# Mutating a nanobody against a Saccharophagus degradans methyltransferase

The target is methylated-DNA-(protein)-cysteine S-methyltransferase from Saccharophagus degradans.

Target sequence: MSKDAIYIALAQIPQGKVVSYGELGRRAGLANAGRYVGTTLKQLPPNTQLPWHRVVNSKRELSFPEGSECHVRQRRRLEAEGIVFINGRIDKSNFIN

Starting nanobody, numbered sequentially: QVQLQESGGGLVQAGGSLTLSCAVSGLTSSNYVMGWFRQAPGKEREFVAAIISSDGSTYYTDSVKGRFTISRDNAKNTVFLQMNSLKPEDTAVYYCAALSSVPYFNVRLELDYLYWGQGTQVTVSS

A model of the two together, with the target as the first chain:
């Protein structure tokens, strides 16, 4: 049930916007659940169409190591949506708090 | 360093068959997806087929389903695209592509693939 609520909330994050793990948890009805959200997202099935790339850390940075394949993949998806990175950080105007 | 090299392209008559190969080197993980994309003149590159190495699952675009088969050898060095019942609309440059990270990928999404071959021309004549 909580896992489904997280996936439902994830599906609702609009193109060109990002949320923190904690904020996604709150949208799913969970307080202080950022770590659980992160674990839950790792359980997404292969070939998911859910917008996992729109979830970032509270500093508006990607959580994957710089240069890793997942970091590059997430960045490419966000840039295709019109998001610009400044020193590895996404502007507050794209961040839903 | 990951390198992909396609081969097996050429000219074939409609209704014919062709097998494309993709030689893969430099992948250090056993968790990868191999995909085939194609680009016809004047069109955007489109997804054709993919195979997930860990479980052998295969995916196809609707227009090739039942005619094309993606596979790989047991040595994990080569991926194949068997193309049967070819039509003129299959004419394109065919690209092999790879993504080697999990989680979080969409096998049909070009942007998710980090590694690309140079392409091989397939021309289907009437």
């Amino acid at each position: 049930m909580s896992k489904d609520a997280i996936y439902i909330a994830l599906a609702q994050i609009p193109q060109g916007k990002v949320v923190s793990y904690g904020e996604l948890g709150r949208r799913a009805g969970l307080a202080n659940a950022g770590r659980y959200v992160g674990t839950t997202l790792k359980q997404l099935p292969p070939n998911t169409q859910l917008p996992w790339h729109r979830v970032v850390n509270s500093k508006r940075e990607l959580s994957f190591p710089e240069g890793s394949e997942c970091h590059v993949r997430q960045r490419r998806r966000l840039e295709a949506e019109g998001i610009v990175f400044i020193n590895g950080r996404i502007d507050k105007s794209n961040f839903i708090n | 360093q990951v390198q992909l090299q396609e081969s097996g392209g050429g000219l074939v008559q409609a209704g014919g068959s062709l097998t494309l190969s993709c030689a893969v080197s430099g992948l250090t993980s056993s968790n990868y997806v191999m995909g085939w994309f194609r680009q016809a003149p004047g069109k955007e590159r489109e997804f054709v087929a993919a195979i997930i190495s860990s479980d052998g699952s295969t995916y196809y675009t609707d227009s090739v389903k039942g005619r094309f088969t993606i596979s790989r050898d047991n040595a994990k060095n080569t991926v194949f695209l068997q193309m049967n019942s070819l039509k003129p609309e299959d004419t394109a440059v065919y690209y092999c592509a790879a993504l080697s990270s999990v989680p979080y990928f969409n096998v049909r999404l070009e942007l998710d693939y980090l590694y690309w071959g140079q392409g091989t021309q397939v021309t289907v004549s009437s």

All structures and binding effects described here are computed, not measured.

## The middle of CDR3

The first mutant changes the nanobody's Ser101 to Val and Tyr104 to Trp. Ser101 has no lasting target contact. Tyr104 sits among the target's Leu41, Lys42, Leu44, Trp52, Phe64 and Cys70, hydrogen bonding to the backbone of Leu41 and Lys42.

Predicted affinity rises, and this becomes the working design. Trp104 gives up those hydrogen bonds here and lies against the target's Leu41, Leu44, Thr48, Trp52 and Phe64, while Val101 makes no lasting contact. This largely nonpolar pocket seems to welcome an aromatic ring even without a hydroxyl, though neither mutation can be credited alone.

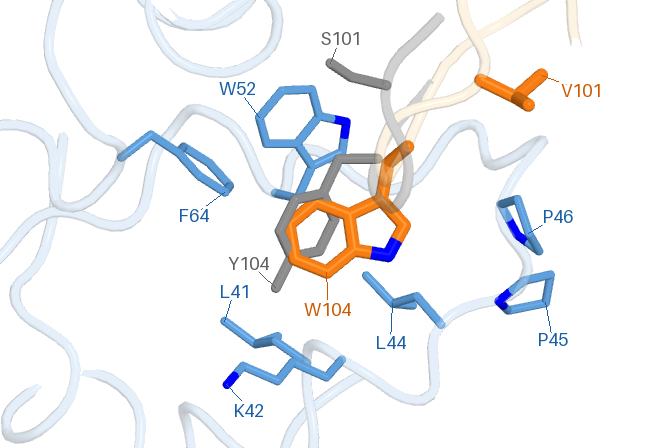
Tyr104 to Trp and Ser101 to Val, with old side chains gray, new ones orange and target residues, including Leu41, Trp52 and Phe64, blue. Dashes in these pictures mark polar contacts in a single prediction; the text goes by what most predictions agree on, which may be fewer bonds.

Next come Trp104 to Phe, in that pocket, and Leu114 to Asp, where the leucine rests on the target's Glu69, Val72 and Arg76. The result is a much poorer predicted binder. Phe104 keeps only Trp52 and Phe64 as packing partners, and Asp114 forms salt bridges with the target's Arg73 and Arg76. The new charge pairs apparently fail to repay the lost packing.

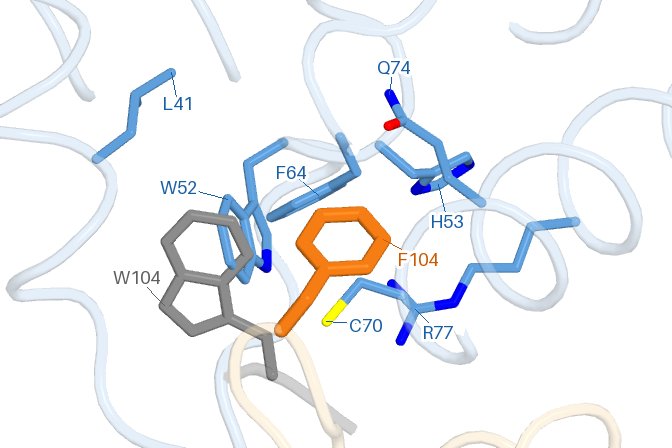
Trp104 to Phe, with the target's Leu41, Trp52, Phe64 and Arg77.

Pro103 to Gln replaces a ring that leans on the target's Phe64 and Cys70. The modelled interaction gets stronger, so Gln103 joins the working design. Its side chain hydrogen bonds to the backbone of the target's Lys42, and its backbone to Arg73. The nanobody's Ser100 and Val101 also gain backbone bonds to the target's Glu69, although some neighboring contacts go. Glutamine probably helps by reaching a polar partner that proline cannot bond with.

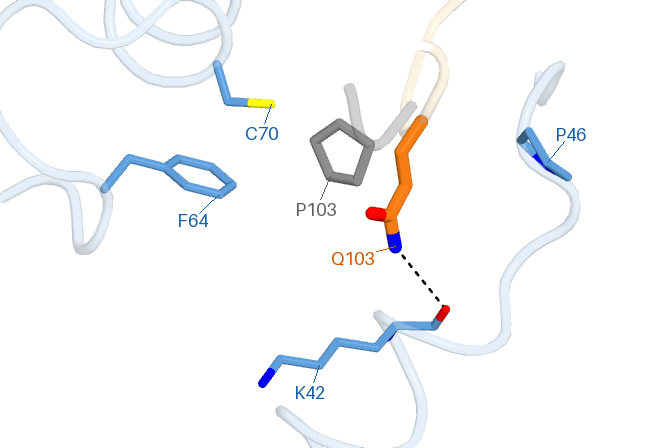
Pro103 to Gln, with the target's Lys42, Pro46, Phe64 and Cys70.

Asn106 to Thr alters a residue that only grazes the target's Asn47, Thr48, Gln49 and Arg77. Predicted affinity falls sharply. No reliable bound arrangement emerges, and the faint original contacts do not explain why.

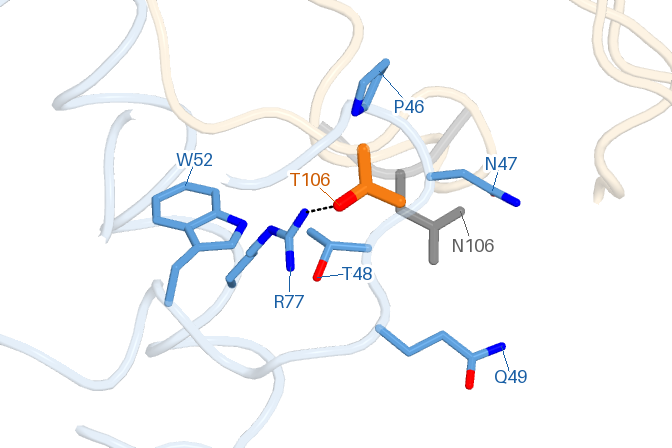
Asn106 to Thr, with the target's Asn47, Thr48, Gln49 and Arg77.

## CDR2 and the flanks of CDR3

The next mutant combines Tyr59 to Phe, Ser100 to Lys, Phe105 to Tyr and Tyr115 to Ile. Tyr59, in CDR2, brushes the target's Asn47, and Tyr115 brushes Glu69. Ser100 hydrogen bonds to Glu69, while Phe105 lies against Pro46 and Asn47 and pairs its backbone with that target loop.

Predicted binding is far weaker, with no trustworthy model of the complex. Losing the serine hydroxyl is one possible cause, but the mutations cannot be separated.

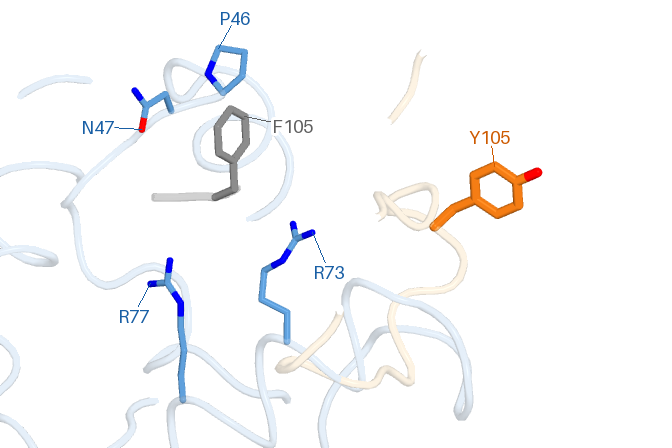
Phe105 to Tyr, overlaid on the earlier pose, with the target's Pro46, Asn47, Arg73 and Arg77.

Tyr59 to Glu, alone, puts a charge at the light contact with the target's Asn47. Predicted affinity is lower. Glu59 does hydrogen bond to Asn47, but the nanobody's Val101 comes away from the target's Cys70, and its Asp112 loses a backbone bond to Arg73. A bond at the edge may be worth less than these central contacts.

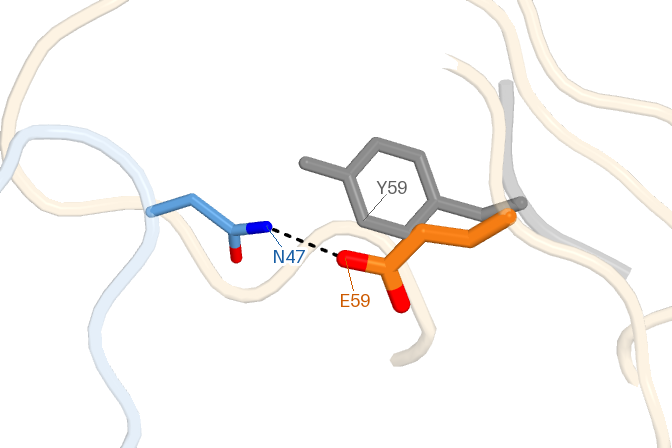
Tyr59 to Glu, with the target's Asn47.

Leu109 to Val shortens a side chain lying along the target's Arg77. Predicted binding is essentially unchanged, and the working design keeps leucine. Valine hardly reaches Arg77, but the nanobody's Leu111 now settles against the target's Arg76, which may compensate.

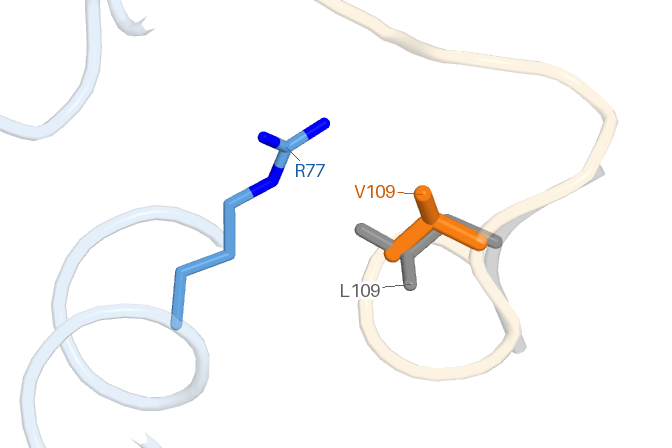
Leu109 to Val, with the target's Arg77.

Ser100 to Asn, Gln103 to Glu, Asn106 to Tyr and Leu111 to Phe come together. Ser100 and Gln103 bond to the target's Glu69 and Lys42 respectively, Asn106 skims its Asn47 loop, and Leu111 skims Arg76, Arg77 and Ala80. The modelled interaction gets much weaker, and the nanobody cannot be placed with confidence. One suspect is Glu103, which ordinarily cannot donate a hydrogen bond to a backbone carbonyl as glutamine can.

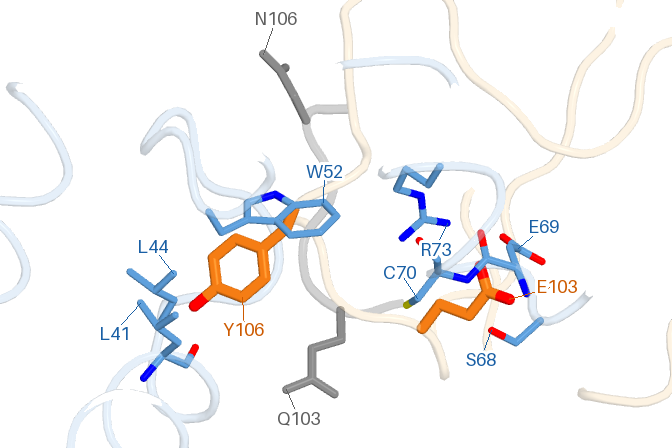
Asn106 to Tyr and Gln103 to Glu, overlaid on the earlier pose, with the target's Leu41, Trp52, Glu69 and Arg73.

Another mutant carries Tyr59 to Phe, Phe105 to Tyr, Val107 to Leu and Leu111 to Phe. The first three positions all meet the target's Asn47, which Val107 holds through packing and a backbone hydrogen bond, while Leu111 lightly touches the helix around Arg76. This is a far poorer predicted binder, with no dependable pose. Three side chains grow, so crowding is plausible.

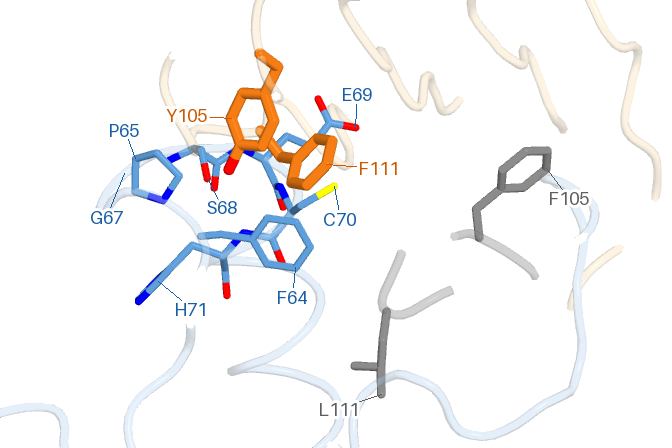
Phe105 to Tyr and Leu111 to Phe, overlaid on the earlier pose, with the target's Phe64, Pro65, Glu69 and Cys70.

Arg108 to Asn changes a residue without lasting target contact, and Leu114 to Met changes one that rests on the target's Glu69 and Val72. Predicted affinity falls steeply. The nanobody shifts, neither new residue holds a contact, and its Trp104 and Phe105 lose backbone bonds to the target's Pro46. Arg108 might support the loop's shape, but the contacts do not identify a cause.

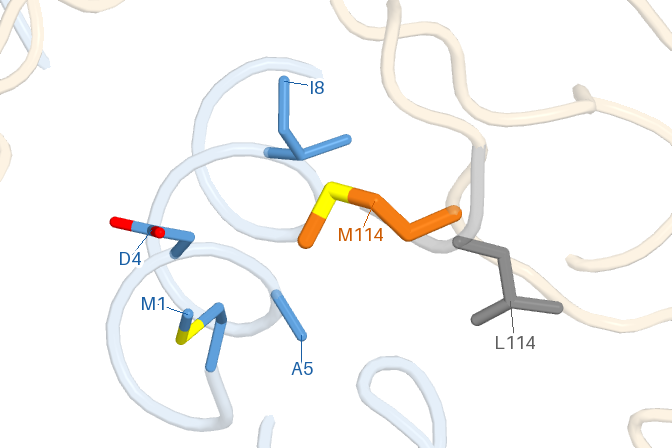
Leu114 to Met, with the old binder overlaid on the new pose and the target's Met1, Asp4, Ala5 and Ile8.

## The Trp52 pocket and the Glu69 to Arg77 helix

Ser100 to Arg, Val101 to Lys, Trp104 to Tyr and Val107 to Gln span the interface. Ser100 bonds to the target's Glu69, Val101 now lies against Glu69 and Cys70, Trp104 fills the pocket, and Val107 contacts Asn47. Predicted binding is much weaker, and no convincing complex forms. Long positive side chains may fit poorly beside Glu69 despite the attractive charge.

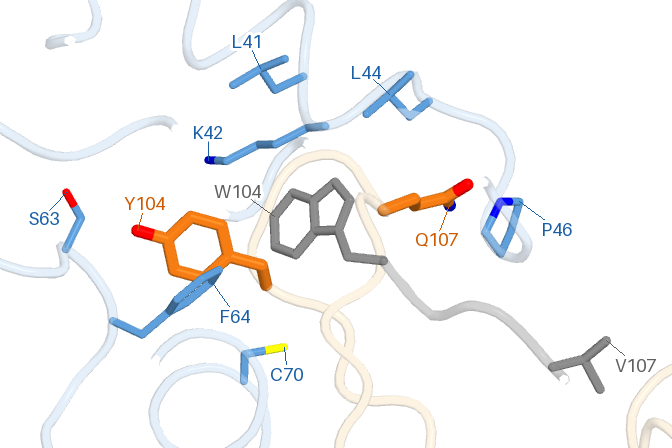
Trp104 to Tyr and Val107 to Gln, overlaid on the earlier pose, with the target's Leu41, Lys42, Pro46 and Phe64.

Val101 to Lys is then paired with Trp104 to Leu, again changing the contacts with the target's Glu69 and Cys70 and its pocket. Predicted affinity is far lower. Lys101 scarcely meets Glu69 and loses valine's backbone bonds, while Leu104 reaches only the target's Leu44, Trp52 and Phe64. Leucine probably covers less of the pocket than a flat ring, though lysine may share the blame.

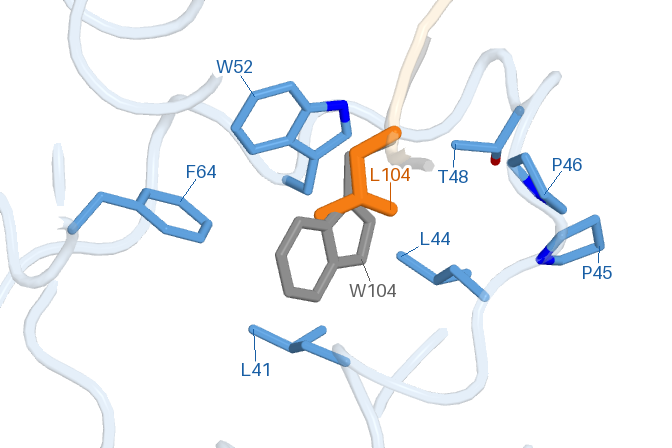
Trp104 to Leu, with the target's Leu41, Leu44, Trp52 and Phe64.

The following mutant has Leu99 to Gly, Gln103 to Leu, Trp104 to Phe and Leu114 to Lys. Leu99 grazes the target's Glu69 and Arg73, Gln103 bonds to Lys42, Trp104 occupies the pocket, and Leu114 covers Glu69 and Val72. The modelled interaction gets far weaker, leaving the pose uncertain. Leu103 cannot make glutamine's side-chain bond, and glycine may loosen the loop, but neither effect is isolated.

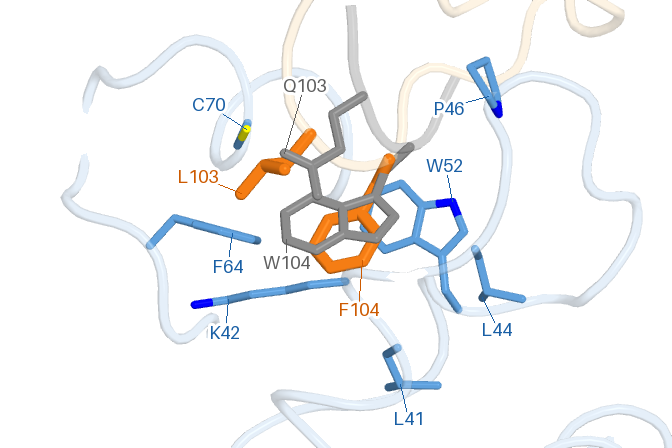
Trp104 to Phe and Gln103 to Leu, with the target's Lys42, Leu44, Trp52 and Phe64.

Asp112 to Tyr replaces a residue that forms a salt bridge with the target's Arg77 and holds Arg73 through packing and a backbone bond. Predicted affinity falls a long way, and no credible pose remains. A bulky neutral ring likely suits this arginine-rich surface much less than a compact negative charge.

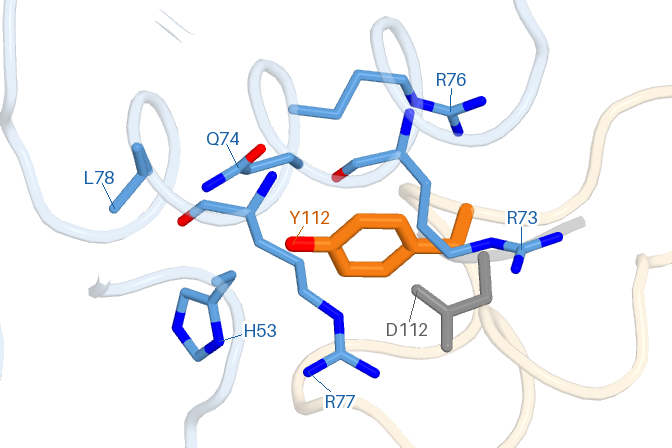
Asp112 to Tyr, overlaid on the earlier pose, with the target's Arg73, Arg76 and Arg77.

Trp104 to Phe, in the pocket, next accompanies Leu109 to Asp, where leucine lies on the target's Arg77. The pair makes a much poorer predicted binder, without a reliable placement. Aspartate could in principle pair with Arg77, but it removes nonpolar contact and might repel the nanobody's own Asp112.

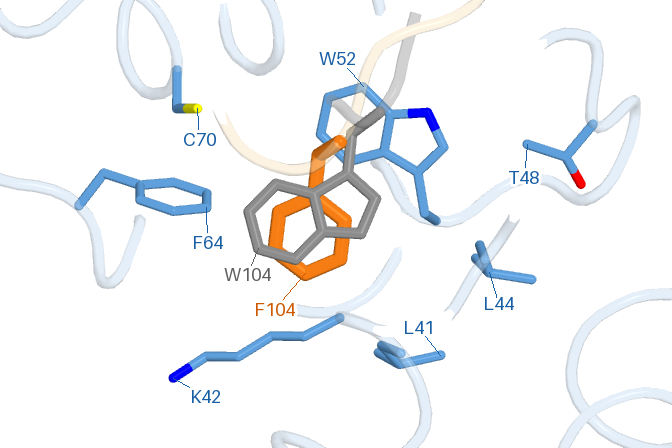
Trp104 to Phe, with the target's Leu41, Leu44, Trp52 and Phe64.

Ser57 to Arg is combined with Trp104 to Phe, Asn106 to Thr and Leu114 to Met. Ser57, in CDR2, has no lasting target contact. Trp104 sits in the pocket, Asn106 skims the target's Asn47 loop and Arg77, and Leu114 rests on Glu69 and Val72.

Predicted affinity rises, making this the working design. Phe104 touches the target's Leu41, Lys42, Leu44, Trp52, Phe64 and Cys70. Thr106 hydrogen bonds to its Thr48 backbone and Arg77, Met114 preserves leucine's contacts, and Arg57 makes no lasting contact. Thr106 may help by linking the target's loop and helix. Yet all three CDR3 mutations appeared in much poorer predicted binders, so their value seems to depend on context, in ways the contacts do not explain.

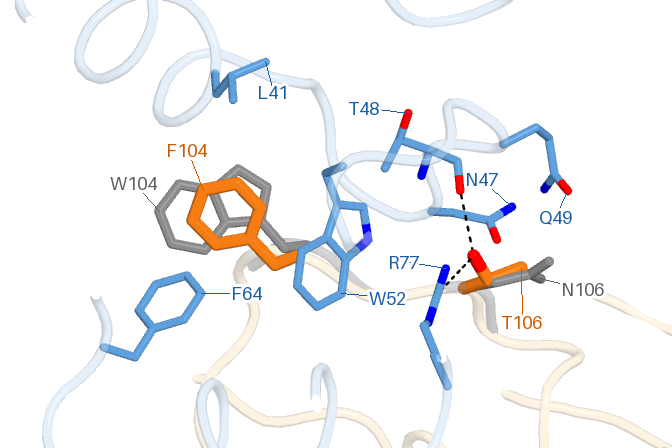
Trp104 to Phe and Asn106 to Thr, with the target's Leu41, Thr48, Trp52, Phe64 and Arg77.

## What the target wants

That last mutant is the best overall, with a confidently modelled interface and far stronger predicted binding than the start. It carries Arg57, Val101, Gln103, Phe104, Thr106 and Met114.

Final sequence: QVQLQESGGGLVQAGGSLTLSCAVSGLTSSNYVMGWFRQAPGKEREFVAAIISSDGRTYYTDSVKGRFTISRDNAKNTVFLQMNSLKPEDTAVYYCAALSVVQFFTVRLELDYMYWGQGTQVTVSS

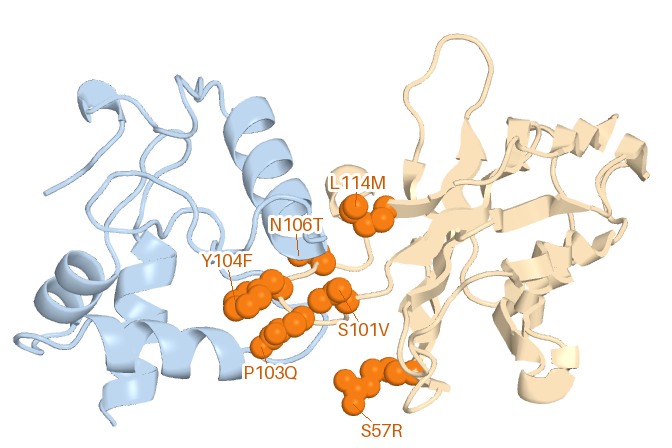
The final complex, with the target pale blue, the nanobody pale orange and side chains that differ from the start as orange spheres.

The predictions favor an interface carried by CDR3, with an aromatic ring at nanobody position 104 in the target's Leu41, Leu44, Trp52 and Phe64 pocket. Single mutations support Gln103, bonding to the target's Lys42 backbone, and Asp112, pairing with its Arg77.

Less directly, they favor compact Ser100 and Val101 beside the target's Glu69, Phe105 and Val107 along its Asn47 loop, and nonpolar side chains at nanobody positions 109 and 114. Thr106 is favored only in the final combination.

In the nanobody, the predictions argue against Tyr112 and Glu59 and, from combined mutations only, against Leu104, long positive residues at 100 or 101, and charges at 109 or 114. An added hydrogen bond or salt bridge does not raise predicted affinity reliably when existing packing is lost.